# Binder design notes: sulfurtransferase FdhD

Target: sulfurtransferase FdhD, from Bacteria (the sequence may be one domain of it).

Target sequence: MSTGGIHSVALCDKKDILVFKEDISRNNAIDKLFGECILKDIPTEERMVVTSCRISSEVLLKVAKKNIPILISKSAPTNLAVRLADDLRITLIGFVREKRMNIYTNEWRVI

Starting binder, a minibinder of 88 residues: MSKVIELIEELVEKLKKGEITPEEFAEEASDAVDALKEELGDANPKLSFSLEALQAVVFFNLLLGKGDPKEAAEDFYESLAKVIKEYQ

Co-folded model of the target and the binder:
């Protein structure tokens, strides 16, 4: 329940944050995000998701079902998440506070 | 807060003039945002994550995107100002 236990997710276009949600559960945070998109008719395809948490296969599958091509996390993904994102043609990116971004899958979309 | 916006504006102008590279812009802009996040501490965690998300999205477009890095830097300036205004 501390600030370190809160998971944040955002749906973004190329410049702005469109929807922002928080939850102590990673899956609840993403469900709340996509729930608001449904309620407000906010399109998700061709958008980005940015999250504070490590990417699980469950979160990744939910992102894929919304036709979101780019997922950016502050944390490095698990090897399972990398393999699944590759198969789903999602570009999976970790960003590091040391001014580097790591592209883990489908780098052809950005290079 | 207004200090970071002014600094980013200056960095955008330097990038447009060719005085810094997109990589140098990203480095200096990241330092400025980190300083703002440190100043905020735990007082505004929603703003802190919003700043991190903007940093990720815009630096993605600045450094990895196929578009114009000057346009991406201008977009970052505009979006940063918008986020700071929204949370004041």
């Amino acid at each position: 329940m501390s600030t370190g236990g809160i998971h944040s997710v955002a749906l973004c276009d190329k410049k702005d944050i469109l929807v922002f949600k928080e939850d102590i559960s990673r899956n609840n945070a993403i469900d709340k995000l996509f729930g608001e998109c449904i309620l407000k008719d906010i399109p998700t395809e061709e958008r980005m998701v940015v999250t504070s948490c490590r990417i699980s296969s469950e979160v990744l599958l939910k992102v894929a079902k919304k036709n979101i091509p780019i997922l950016i996390s502050k944390s490095a993904p698990t090897n399972l998440a990398v393999r699944l994102a590759d198969d789903l043609r999602i570009t999976l990116i970790g960003f590091v506070r040391e001014k580097r971004m790591n592209i883990y899958t489908n780098e052809w979309r950005v290079i | 807060m207004s200090k970071v916006i002014e600094l980013i504006e200056e960095l955008v102008e330097k990038l447009k003039k060719g005085e810094i590279t997109p990589e140098e812009f990203a480095e200096e802009a990241s330092d400025a945002v980190d300083a703002l996040k440190e100043e905020l501490g735990d007082a505004n965690p929603k703003l802190s994550f919003s700043l991190e998300a903007l940093q990720a999205v815009v630096f993605f477009n600045l450094l990895l995107g196929k578009g114009d890095p000057k346009e991406a830097a201008e977009d970052f300036y505009e979006s940063l100002a918008k986020v700071i205004k929204e949370y004041q």

Every effect reported here rests on how well a structure prediction model rates the interface; the structures are computed too, and nothing has been measured.

## 1. A53D

The mutation A53D replaces a small side chain in the middle of the binder's helix 3, and computed binding goes down sharply. The starting design stays as the reference. There, the binder's Ala53 sits against the target's Ile17 and Val50, both hydrophobic. With Asp53 the model no longer settles on a reliable placement, so the new contacts can't be read. A likely reason is that a negative charge is costly against two greasy side chains that offer it no partner.

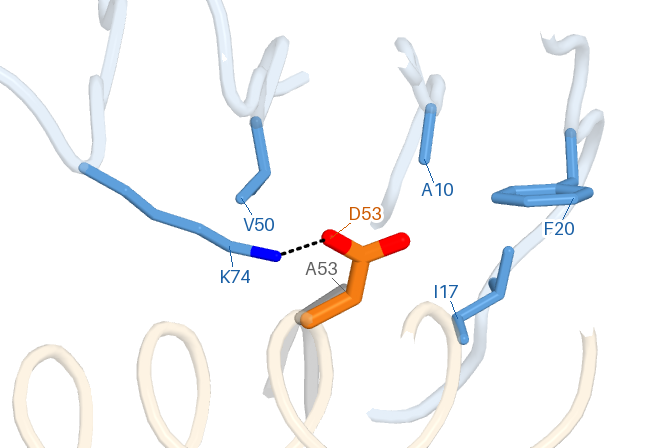
Close-up of A53D, with the old side chain in gray, the new one in orange and the target's residues, including Ile17 and Val50, in blue. In every panel, a dashed line is a polar contact in that particular model; the text follows the consensus of the predictions, so the two can differ.

## 2. S79R and K82Y

This mutant carries two mutations in helix 4, S79R and K82Y. Computed binding falls a long way, and the reference is kept. In the reference, the side chain of Ser79 hydrogen-bonds to the backbone of the target's Lys15 and also bonds with Asp16, while the binder's Lys82 forms a salt bridge with Asp16. The mutant has no dependable predicted pose. Tyr82 cannot replace the lost positive charge, which may be part of the problem, but the two mutations are not separated here.

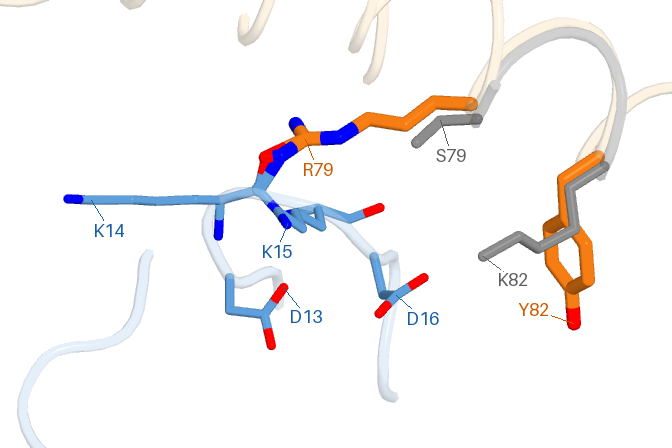
Close-up of S79R and K82Y, with the target's Asp13, Lys14, Lys15 and Asp16.

## 3. V57I

V57I adds a little bulk in helix 3. Computed binding goes up, and this mutant becomes the reference. Val57 touches the target's Cys12, Lys14 and Met48. Ile57 keeps Cys12 and Lys14, gives up Met48, and gains Lys15 and Asp16. The larger side chain probably covers more of the loop that runs from Asp13 to Ile17, where the carbon chains of even charged residues can offer something to pack against.

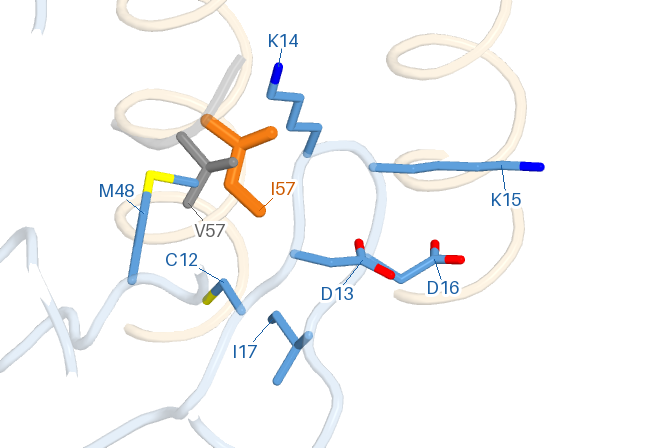
Close-up of V57I, with target residues Cys12 to Ile17 and Met48.

## 4. S50D and F60A

Two helix 3 mutations are combined, S50D and F60A. The result is a large drop in computed binding, so the V57I design remains the reference. Its Ser50 is only marginally in touch with the target's Ile17 and Phe20. Its Phe60 is far more engaged, lying against Met48, Ile70, Ile93 and Val110. No trustworthy pose comes out for the mutant. Shrinking Phe60 to alanine would be expected to leave a hydrophobic pocket poorly filled, but Asp50 also puts a charge near greasy residues, and the pair can't be split.

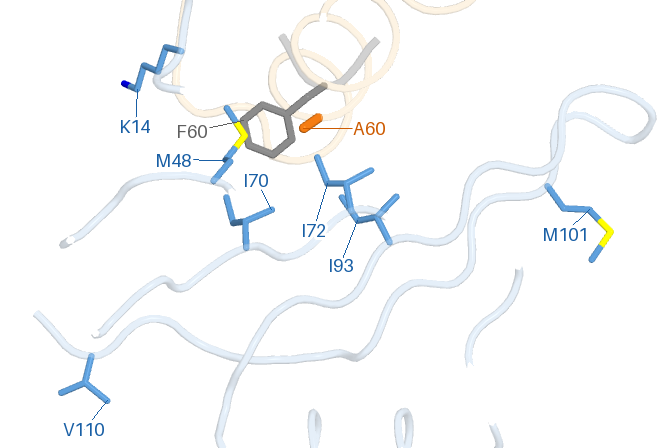
Close-up of F60A, with the target's Lys14, Met48, Ile70, Ile72, Ile93, Met101 and Val110.

## 5. K3R and K46R

K3R lies in helix 1 and K46R in helix 3. Computed binding goes up, and the double mutant is the new reference. Residue 3 has no steady contact with the target as either lysine or arginine. At position 46, lysine packs on the target's Phe20 and Glu22; arginine drops the Phe20 contact but forms a salt bridge with Glu22 while still packing on it. That pairing of opposite charges is the more plausible source of the gain, although K3R is never tested apart from it.

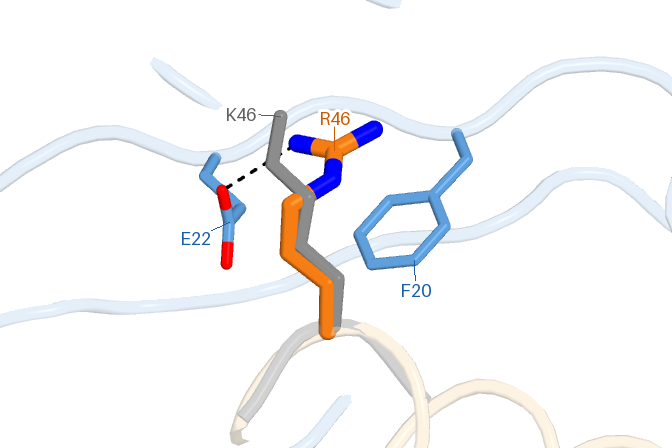
Close-up of K46R, with the target's Phe20 and Glu22.

## 6. A56I

With A56I, a much larger hydrophobic side chain enters helix 3. Computed binding goes down, and the reference does not change. Ala56 packs on the target's Val50, Ile72 and Phe95. Ile56 keeps all three and adds Met101, so the contact list alone would suggest an improvement. It does not explain the loss. One possibility is that the space here suits a small residue and the extra bulk crowds its surroundings.

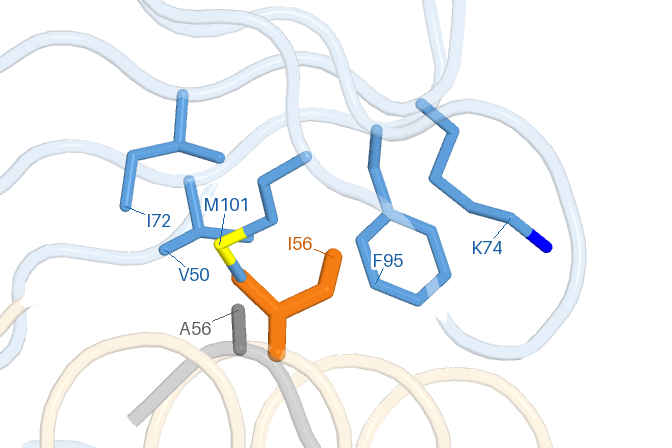
Close-up of A56I, with the target's Val50, Ile72, Lys74, Phe95 and Met101.

## 7. I5L

I5L exchanges one hydrophobic residue for another of the same size in helix 1. Computed binding stays about level, and the mutation is not carried forward. Neither Ile5 nor Leu5 has a steady contact with the target. A flat result is what one would expect from so mild a swap away from the interface.

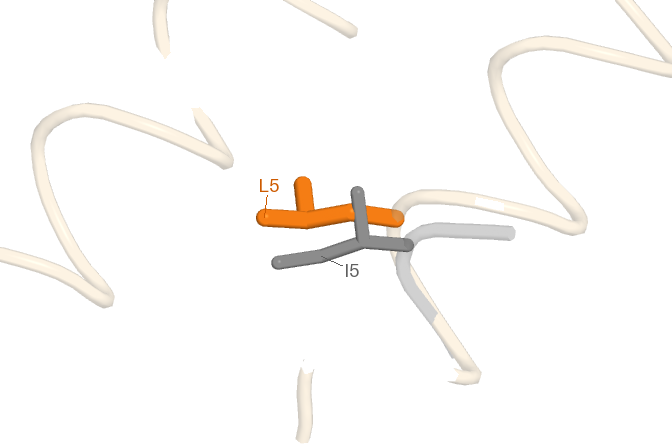
Close-up of I5L, where no target residue is close enough to be drawn.

## 8. L54Y

In L54Y, a helix 3 leucine gives way to a larger aromatic residue with a hydroxyl group. Computed binding goes down, and the reference holds. Leu54 packs on the target's Ile17. Tyr54 keeps that contact, packs on Asp16 as well, and gains a hydrogen bond with it. The mutant therefore loses out despite more visible contacts, and nothing in them says why. A new hydrogen bond is not a gain in itself.

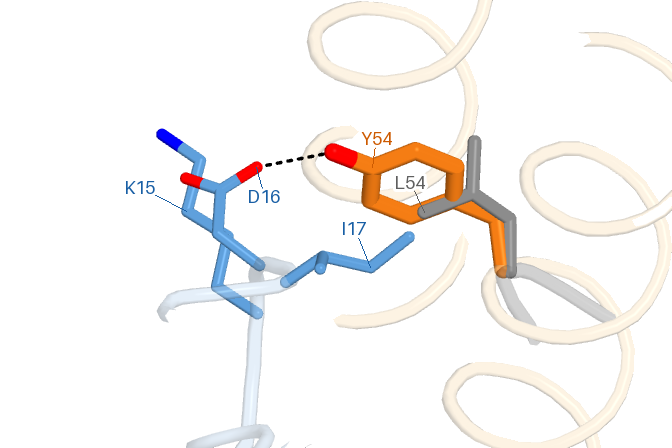
Close-up of L54Y, with the target's Lys15, Asp16 and Ile17.

## 9. A53V and L64F

A53V and L64F both enlarge hydrophobic side chains in helix 3. Computed binding goes up, and the pair enters the reference. Ala53 touches the target's Ile17 and Val50; Val53 keeps both and adds Ala10 and Cys12. Residue 64 packs on Met101, Ile103 and Val110 before and after the change. Elsewhere, the binder's Phe49 loses its contact with Ala10. Better filling of a hydrophobic surface is a reasonable explanation, and the new contacts are at Val53, but the two mutations share the credit.

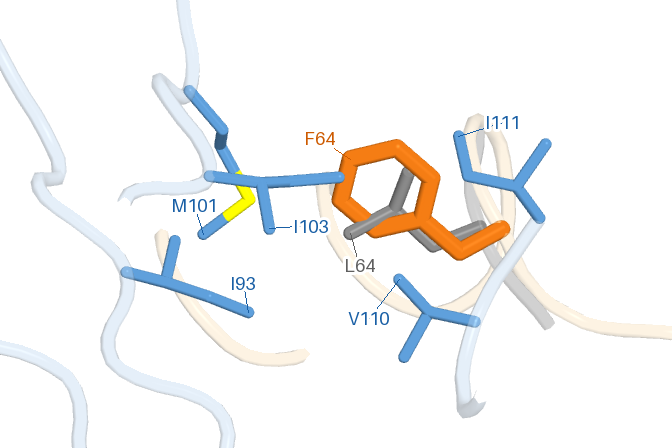
Close-up of L64F, with the target's Ile93, Met101, Ile103, Val110 and Ile111.

## 10. F49Y, F59D and S79Y

This triple mutant combines F49Y and F59D in helix 3 with S79Y in helix 4. Computed binding drops steeply, and the reference survives. In it, Phe49 packs on the target's Ser8, Val9, Phe20, Thr51 and Ser52, and Phe59 on Phe95, Lys99 and Met101. Ser79 bonds to the backbone of Lys15 and with Asp16. The model finds no pose for the mutant that can be relied on. Asp59 swaps a large hydrophobic surface for a charge, a probable cost, yet any of the three could be responsible.

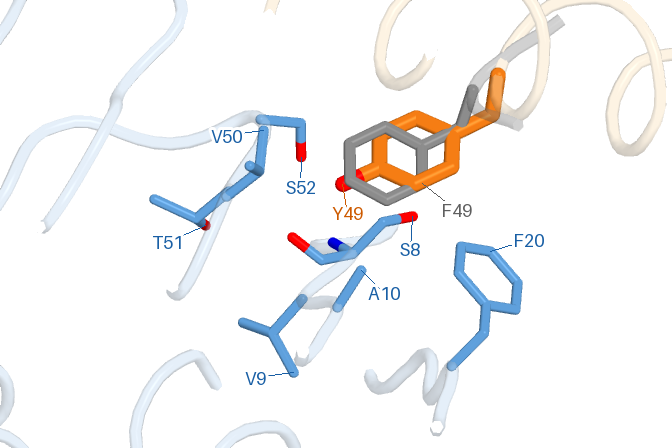
Close-up of F49Y, with the target's Ser8, Val9, Ala10, Phe20, Val50, Thr51 and Ser52.

## 11. E27D

E27D shortens an acidic side chain in helix 2 and keeps its charge. Computed binding is essentially unchanged, and the reference stays put. Glu27 packs on the target's Lys99; Asp27 does the same and adds a salt bridge. That extra bridge brings no visible benefit, perhaps because the acid was already close to the lysine.

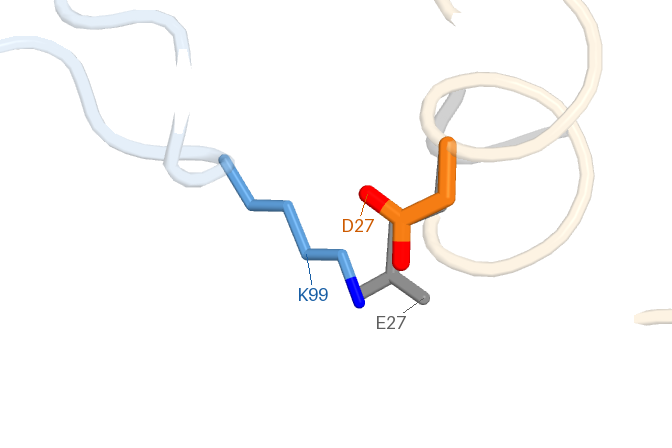
Close-up of E27D, with the target's Lys99.

## 12. S50A

S50A removes a hydroxyl group from helix 3. Computed binding goes up, and the mutant takes over as the reference. Residue 50 makes only slight contact with the target's Ile17 and Phe20, whether serine or alanine. Further away, the binder's Tyr87 gains packing on Phe20, while Arg46 loses its packing on Glu22. The direct contacts explain little, though a nonpolar side chain plausibly sits more easily than a polar one beside these two hydrophobic residues.

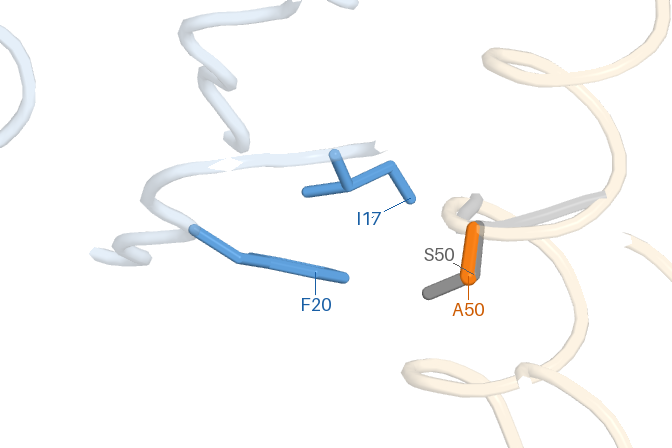
Close-up of S50A, with the target's Ile17 and Phe20.

## 13. V53Y and F60L

V53Y and F60L alter two helix 3 positions that face the target. Computed binding goes far down, and the reference is retained. Val53 packs on the target's Ala10, Cys12, Ile17 and Val50. Tyr53 loses Ala10 and Val50, keeps the other two, and gains Asp16 along with hydrogen bonds to the backbone of Asp13, Lys15 and Asp16. Leu60 holds Met101 and Val110 but loses Met48, Ile70 and Ile93. Nearby, Ile57 and Phe64 also shift their contacts. The new polar bonds evidently don't make up for the whole change, perhaps because hydrophobic packing is lost at both positions.

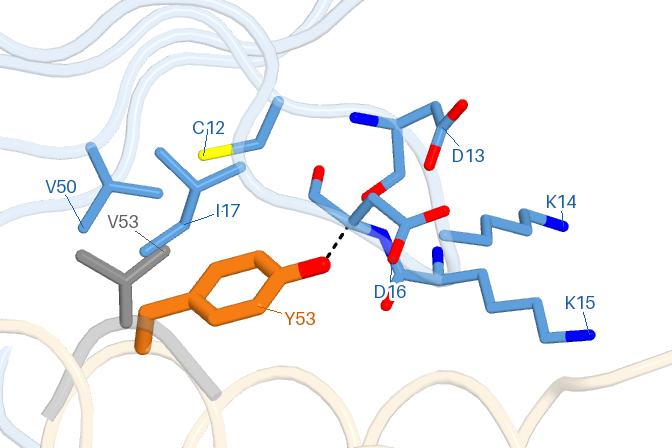
Close-up of V53Y, with target residues Cys12 to Ile17 and Val50.

## 14. E9D and E27D

E9D in helix 1 joins E27D in helix 2, and both shorten an acid. Computed binding barely moves, so neither is adopted. Residue 9 has no steady target contact in either form. In this reference Glu27 has none either, whereas Asp27 packs on the target's Lys99. At the same time, the binder's Gln55 and Phe59 lose packing on Phe95. The small gain and the small losses may simply offset each other.

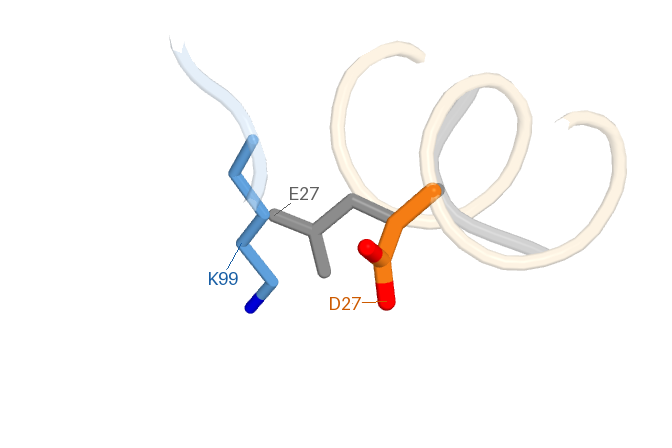
Close-up of E27D, with the target's Lys99.

## 15. F59L, F60L and L63R

Three neighboring helix 3 mutations come together: F59L, F60L and L63R. Computed binding goes up, and all three join the reference. Leu59 keeps the target's Met101 and exchanges Phe95 for Lys99. Leu60 keeps Met101 and Val110 but gives up Met48, Ile70 and Ile93. Leu63 has no steady contact, while Arg63 packs on Lys99 and its side chain hydrogen-bonds to that residue's backbone. Ser30 also gains packing on Lys99, and Arg46 on Glu22. The new contacts at Arg63 may help outweigh the packing lost at Leu60, but the mutations are not tested singly.

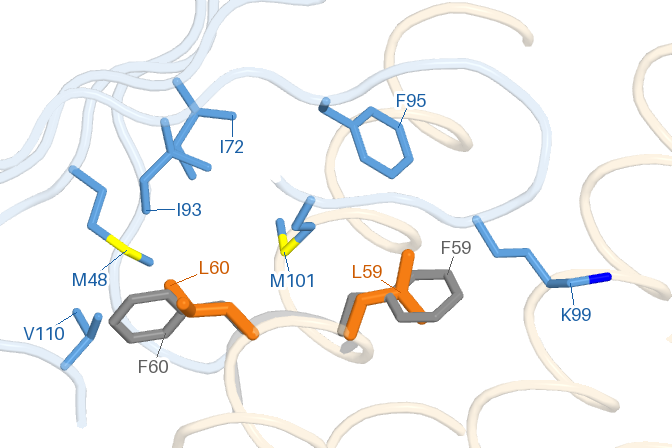
Close-up of F60L and F59L, with the target's Met48, Ile72, Ile93, Phe95, Lys99, Met101 and Val110.

## 16. F49L and F64M

F49L and F64M each replace an aromatic ring in helix 3 with a flexible hydrophobic chain. Computed binding goes down, and the reference is unchanged. Phe49 packs on the target's Ser8, Val9, Phe20, Val50, Thr51 and Ser52; Leu49 keeps only Ser8 and Phe20. Met64 retains Ile103 and Val110 but loses Met101. A few contacts appear at Ala50, Val53 and Leu54, and others vanish at Val53 and Ile57. The smaller surface at position 49 is a likely contributor, with Met64 sharing the doubt.

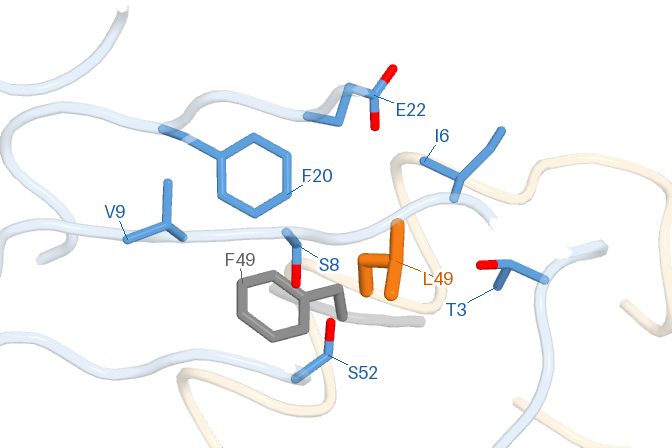
Close-up of F49L, with the target's Thr3, Ile6, Ser8, Val9, Phe20, Glu22 and Ser52.

## Final design

The best design is the reference that includes F59L, F60L and L63R. It also carries K3R, K46R, S50A, A53V, V57I and L64F. Its computed binding is far above that of the starting design, and its interface is predicted with confidence.

Final sequence: MSRVIELIEELVEKLKKGEITPEEFAEEASDAVDALKEELGDANPRLSFALEVLQAIVLLNLRFGKGDPKEAAEDFYESLAKVIKEYQ

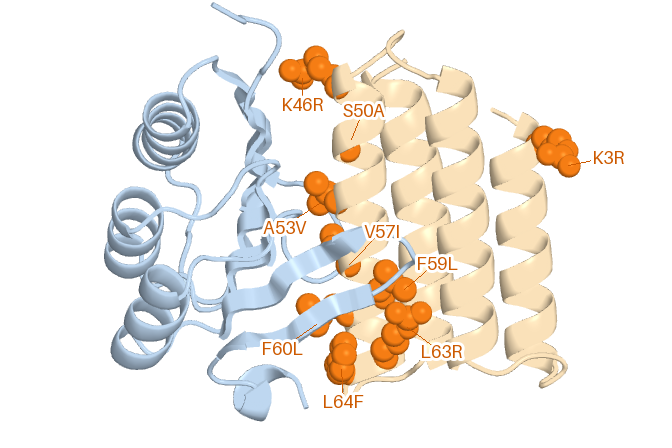
The whole final complex, with the target in pale blue, the binder in pale orange and the side chains that differ from the start as orange spheres.

## What this target wants from a binder

The predictions favor a mostly hydrophobic helix 3 laid across the target's strands, with charged and polar contacts around it. Position 49 appears to want a large aromatic side chain: Phe49 covers Ser8, Val9, Phe20 and Val50 to Ser52, and both mutants that change it do worse, though always with other mutations present. Position 53 favors a compact hydrophobic residue. Valine is in a winning pair, aspartate fails alone, and tyrosine fails alongside F60L.

Position 57 favors isoleucine over valine, and position 56 favors alanine over isoleucine, so added bulk helps only in some places. Leucine is preferred to tyrosine at position 54. Position 50 does better with alanine than serine, and aspartate appears only in a failed pair. Positions 59, 60 and 64 face a hydrophobic area around Met101 and Val110. Leucine works at 59 and 60 in the final combination, and phenylalanine at 64, but their separate contributions remain open.

Around this core, the predictions favor matching charge. Arg46 meets Glu22, while Asp31 meets Lys99, Glu52 meets Lys74, and Asp75 and Glu78 meet Lys15; these four acids are never varied, so only their contacts speak for them. Ser79 is best left alone on present evidence, since both mutants that replace it fail, each with other mutations. Arg63 offers a further hold on Lys99 through its backbone.

The things to avoid are an acid facing the hydrophobic strands, extra bulk at position 56, and the assumption that more contacts mean better predicted binding: A56I and L54Y both gain contacts and still lose ground.